# Interface review of a minibinder against a DUF4440 protein

The target is a DUF4440 domain-containing protein from Alphaproteobacteria.

Target sequence: MSGNKQQIIDLETRFWQSMVDKDAKLAKSMIAEECLLTGPMGAMKIDPDRYESLTEEGQWTLRSFKLSDVDVIMPSDEVAVIAYKVHQKGEMKGKPMDMKCADSSTWVRDGRAWKCALHTETMLQNA

Starting binder sequence: MWYIIKVILYIERVANGEFEGLNLSEQTRKMVLRILYIYLEEDDGELTEDEKEAAKEIIEFLES

Backbone model:
């Protein structure tokens, strides 16, 4: 399964790169019809069209990201879970944003494509 | 930048009358407040009037 795990790492990386590239159509294509989000603000749901509109209308920019401590498990041929640390730098309306987080995504096979059905992000304590 | 998306979705939930207080770590509270203040200070039409009121309610709660 190492090739399948690398495919998932590549998918996650492409999604982060889509934020850098502001490629909302690519990012939208990677999100399941119902995608769950969890974090300190609770549990929420988003769909591909809503994600696209938020990113196109938003005044935020991701400048760079670095994934580390990446691990993938595949409970079946149709479900993959990836977890990692991410150091992301960007801005919102010209004001710098710098965050180190622990993230996870659940990818589910939808025909011949993988779609993100769950994403979690937790801010890490800085050393 | 998932935090910004989550903040917007939370603002919408509160604007629809679904306010629930947040018990945030200090780091997360500061980041959420920073995002909210940026939206309110530089109003470029991104939030409806109801969403602006929701954002203010969230700020009041987080700073109380």
């Amino acid at each position: 399964m190492s090739g399948n795990k690398q495919q998932i790492i590549d998918l996650e990386t492409r999604f982060w790169q889509s934020m850098v590239d502001k490629d909302a159509k690519l990012a939208k294509s990677m999100i399941a019809e119902e995608c769950l989000l969890t974090g300190p603000m609770g549990a929420m749901k988003i769909d591909p069209d809503r994600y696209e509109s938020l990113t196109e209308e938003g005044q935020w920019t991701l400048r760079s990201f670095k994934l580390s401590d990446v691990d993938v498990i595949m409970p079946s041929d149709e479900v993959a879970v990836i977890a990692y640390k991410v150091h992301q730098k960007g801005e919102m309306k010209g004001k710098p944003m710098d965050m180190k987080c622990a993230d996870s995504s659940t990818w589910v096979r939808d025909g011949r494509a993988w779609k993100c059905a769950l994403h979690t992000e937790t801010m890490l304590q800085n050393a | 930048m998932w935090y910004i998306i989550k903040v917007i979705l939370y603002i919408e939930r509160v604007a629809n009358g679904e306010f629930e207080g947040l018990n945030l770590s200090e780091q997360t509270r500061k980041m959420v407040l920073r995002i909210l203040y940026i939206y309110l200070e530089e109003d470029d039409g991104e939030l409806t009037e109801d969403e602006k009121e929701a954002a203010k309610e969230i700020i009041e709660f987080l700073e109380s």

All structures and outcomes described here come from computational predictions of the binding interface, not from measurements.

## The binder's N-terminus

M1F, at the binder's first residue, is predicted to be neutral relative to the starting design, which remains the baseline. Both side chains lie against target W60, L62 and G90, and the backbone hydrogen bond to Q88 persists. Phenylalanine exchanges contact with target M97 for T61, so the ring seems to redistribute the packing without improving it.

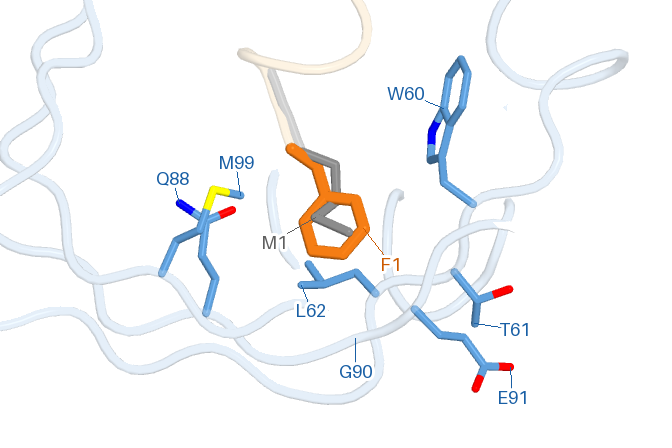
M1F beside target W60, L62 and Q88, with the old side chain in gray, the new one in orange and target residues in blue. Only one of the repeated predictions is pictured each time, with dashes for its possible hydrogen bonds; the discussion ignores those that don't recur across predictions.

## Around target K93 and K95

E42K, in the loop after the binder's second helix, is predicted to be tolerated, and the baseline stays. Reversing the charge removes a salt bridge to target K95. However, the lysine hydrogen-bonds to the backbone of target K93, and binder E41 pairs with K95 instead, which may compensate.

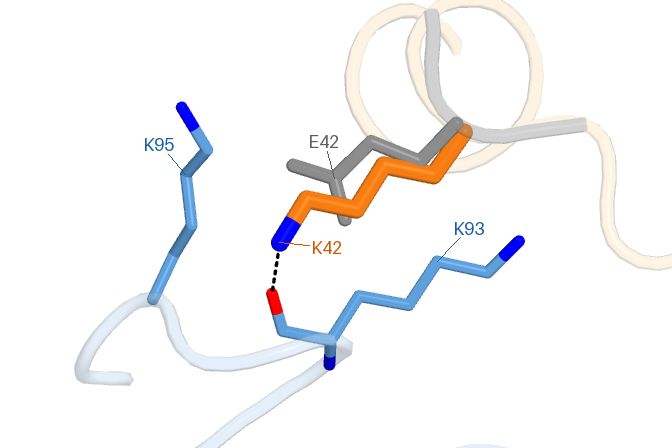
E42K with target K93 and K95.

In the same loop, D44H comes out level in the prediction and is not kept. Aspartate forms a hydrogen bond to target Q59 and a salt bridge to K93, whereas histidine only grazes them. These polar interactions apparently contribute little, perhaps because water competes for them.

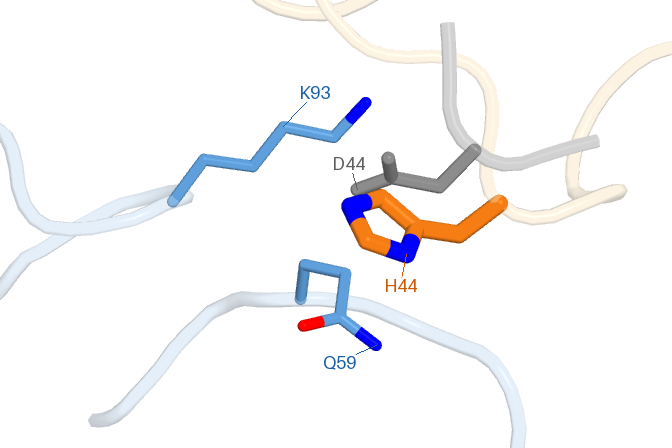
D44H with target Q59 and K93.

For E42Y, the predicted effect is negligible, leaving the baseline unchanged. Tyrosine rests against target K95 and hydrogen-bonds to it, plausibly an even trade for the glutamate's salt bridge.

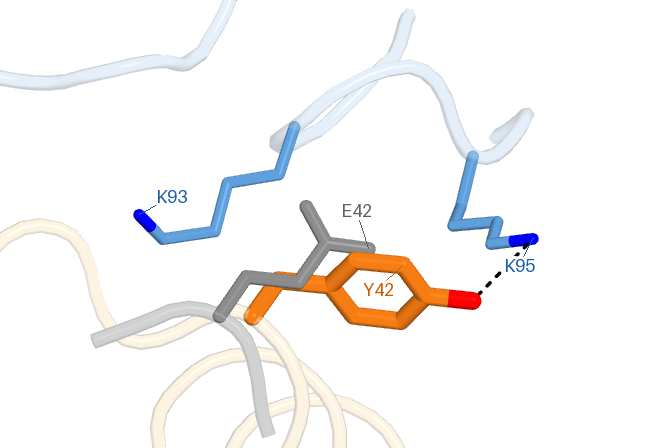
E42Y beside target K93 and K95.

E42N is computed to be neutral and is set aside. Asparagine retains the packing and backbone hydrogen bond with target K93, but nothing replaces the salt bridge to K95. That charge pair therefore looks dispensable.

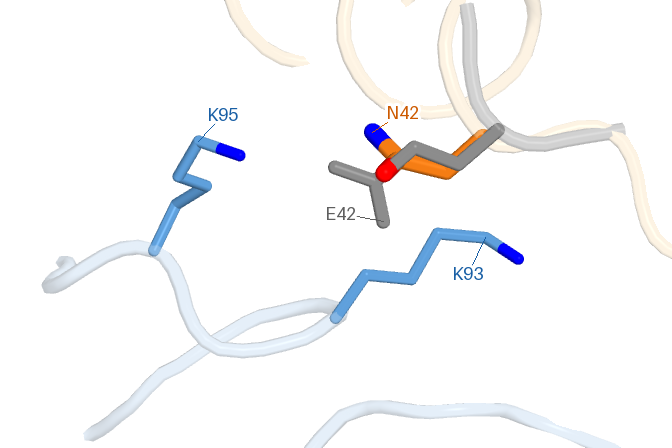
E42N near target K93 and K95.

Y39M, in the binder's second helix, is predicted to be beneficial and becomes the baseline. Like tyrosine, methionine sits against target M92, and the position gains a backbone hydrogen bond to K93. A slimmer, flexible side chain may let the helix settle more comfortably against this target loop. Nearby, binder E42 loses its packing with target K93, and binder E41 takes over the salt bridge to K95.

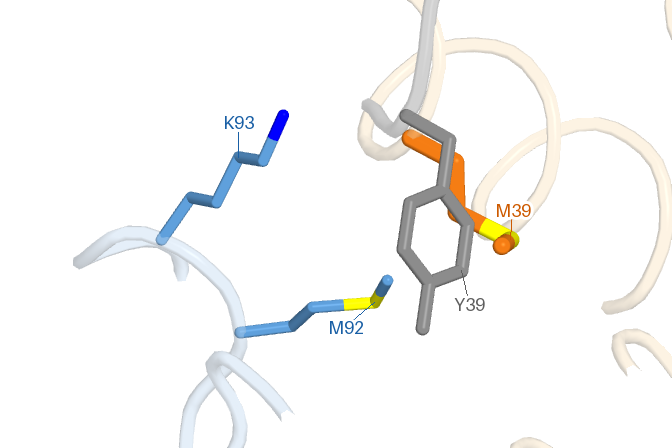
Y39M with target M92 and K93.

On the baseline carrying M39, E42K comes out neither ahead nor behind in the prediction and is not retained. The glutamate here only brushes target K93, while the lysine variant makes a backbone hydrogen bond to it. Binder W2, Y3 and K6 also gain contacts with target E121, so additional contacts alone need not mean a better design.

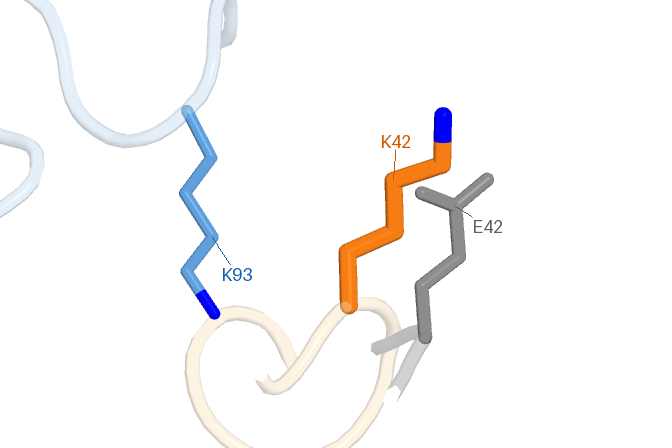
E42K beside target K93.

The binder loop substitution E46D is predicted to be tolerated, without displacing the baseline. The shorter acid preserves the salt bridge to target K93 and adds packing and a hydrogen bond with Q59. As with D44H, contact with Q59 seems to matter little.

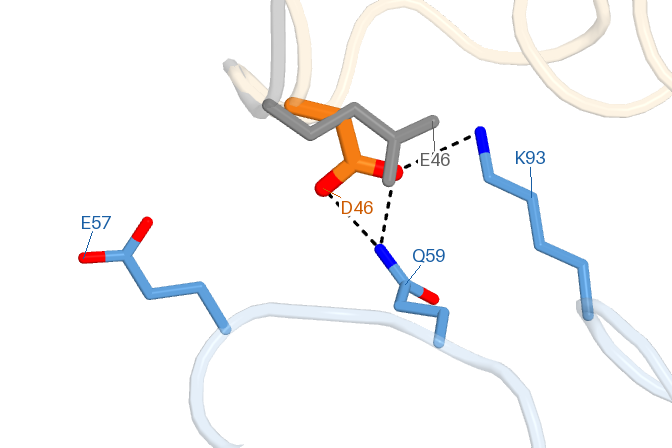
E46D with target E57, Q59 and K93.

## The aromatic pocket and the K93 loop

W2R, in the binder's first helix, has a neutral predicted effect, and tryptophan stays. Both residues contact target F15 and W16 and hydrogen-bond to H119. Arginine gives up target L37 and Y51 but reaches M19 and forms a salt bridge with the target's E12. That acidic partner may offset the cost of bringing a charge into a largely nonpolar pocket.

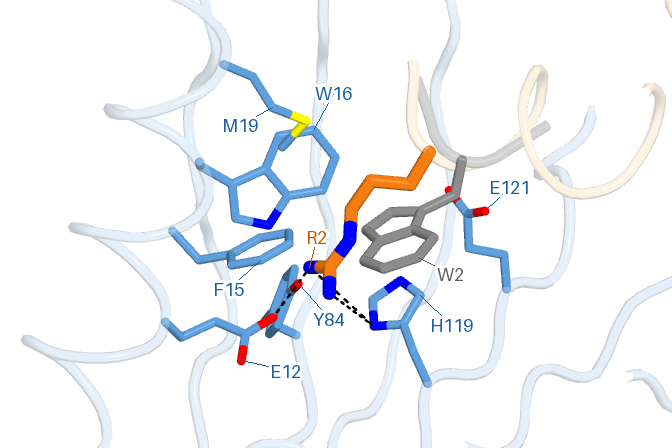
W2R among target E12, F15, W16, M19 and H119.

Back in the binder loop, E42Q is computed to be neutral and is not carried forward. Glutamine lies more fully against target K93 than the glutamate does. Acidic, basic, aromatic and amide side chains all fare similarly here, suggesting little selectivity.

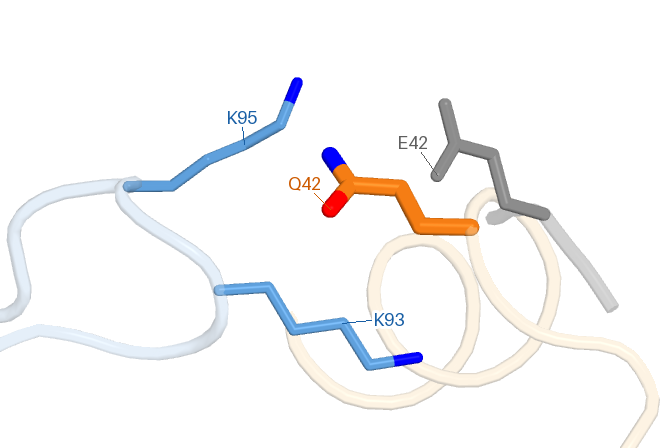
E42Q with target K93 and K95.

## The target's strands and the P40 loop

Y3L, in the binder's first helix, comes out ahead in the prediction and joins Y39M in the baseline. Tyrosine presses against target P40, M99, E121 and M123, while leucine makes only glancing contact with the last three. Elsewhere, binder V32 gains contact with target M41. The local contacts do not explain the improvement, though a smaller side chain might let the binder seat better.

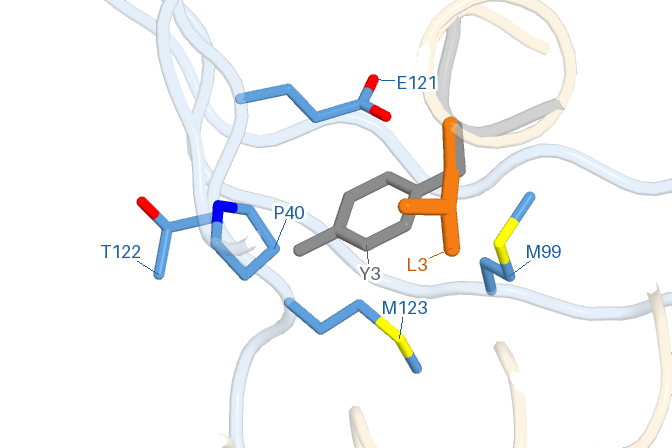
Y3L among target P40, M99, E121 and M123.

One helical turn along, K6M is predicted to be advantageous and is added to the baseline. Lysine lies against target L37, M41 and M44 and hydrogen-bonds to the backbone of T38. Methionine loses that bond but keeps the packing and extends it to T38 and G39. These greasy surroundings probably suit an uncharged chain, since burying lysine means stripping water from its charge. Binder W2 also gains packing and a backbone hydrogen bond with target E121, and binder L3 now meets target P40.

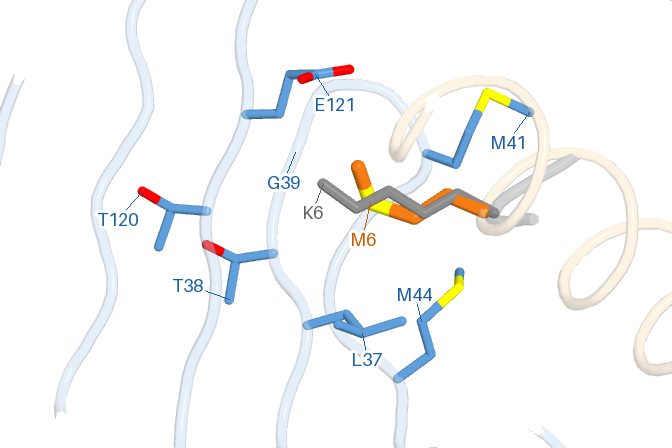
K6M with target L37, T38, G39, M41 and M44.

## The W60 surface and the interface rim

M1F, applied to the baseline containing Y3L+K6M+Y39M, is predicted to be neutral, so methionine remains. Phenylalanine keeps the contacts with target M19, W60, T61 and L62 and the backbone hydrogen bond to Q88. It adds packing against Q88, G90, M97 and M99, and the contacts do not reveal why this broader footprint brings no benefit.

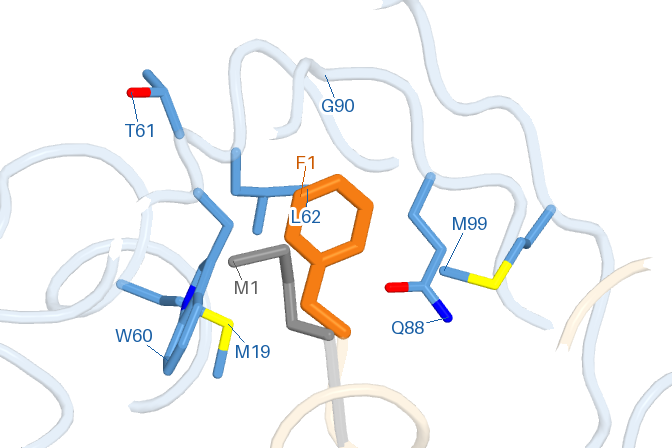
M1F among target M19, W60, L62, Q88 and M99.

R34K, in the binder's second helix, is computed to be tolerated and leaves the baseline as it is. Either basic side chain donates a hydrogen bond to the backbone of target P96, and lysine also touches M97. The two appear interchangeable in this role.

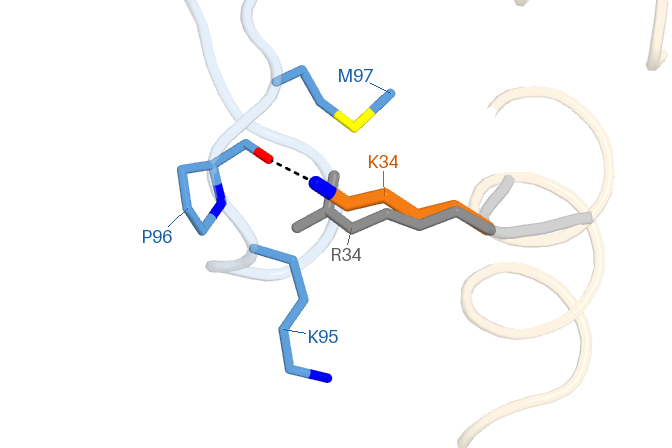
R34K beside target K95, P96 and M97.

With S25P, in the loop before the binder's second helix, the prediction is essentially unchanged, and serine is kept. Proline rests on target Q125, which serine scarcely reaches, and binder Q27 and T28 gain hydrogen bonds to that residue. Packing lost elsewhere, against target L54, M41 and M123, may cancel these gains.

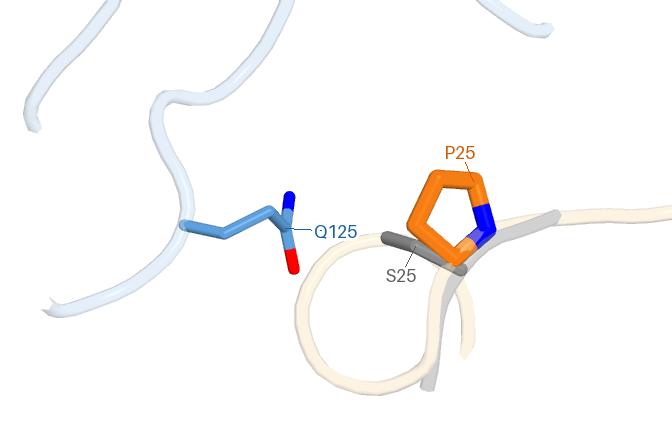
S25P with target Q125.

I8V, in the binder's first helix, is predicted to be neutral and is not adopted. Valine, shorter by a carbon, loses target L54 but still reaches W60. The L54 contact from this position seems expendable.

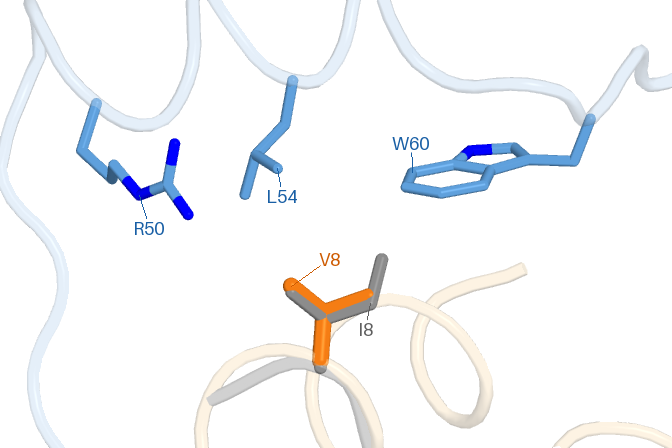
I8V near target R50, L54 and W60.

## The whole interface

The best design is Y3L+K6M+Y39M, which comes out far ahead of the start in the prediction and has a confidently modelled interface.

Its sequence: MWLIIMVILYIERVANGEFEGLNLSEQTRKMVLRILYIMLEEDDGELTEDEKEAAKEIIEFLES

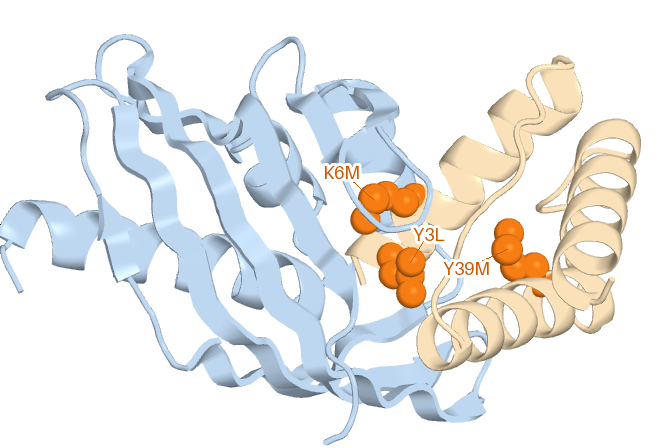
The final complex, with the target in pale blue, the binder in pale orange and the side chains of Y3L+K6M+Y39M as orange spheres.

The predictions favor a largely hydrophobic face built from two binder helices. On the first, W2 fills the pocket lined by target F15, W16, M19, L37, Y51 and H119. Binder M1, I4, I5 and I8 gather around target W60, while binder M6, V7, L9 and Y10 cover the target stretch from L37 to M44. On the second helix, M31, I35, I38 and M39 span the methionine-rich surface of target M92, M97, M99 and M123. Many of these binder positions are never varied, so their importance is inferred from contacts alone.

The clearest predicted preferences are for medium-sized aliphatic side chains: leucine at binder position 3 and methionine at 6 and 39. The residues to avoid are tyrosine at 3 and 39 and lysine at 6, even though that lysine makes a hydrogen bond. Bulk and charge are acceptable elsewhere, since position 1 takes methionine or phenylalanine, and position 2 takes tryptophan or an arginine paired with target E12.

At the rim, the predictions show no preference among the residues tried at binder positions 25, 34, 42, 44 and 46, even as hydrogen bonds and salt bridges come and go. They favor a well-fitted nonpolar surface against target L37 to M44 and M92 over extra polar contacts at the edge.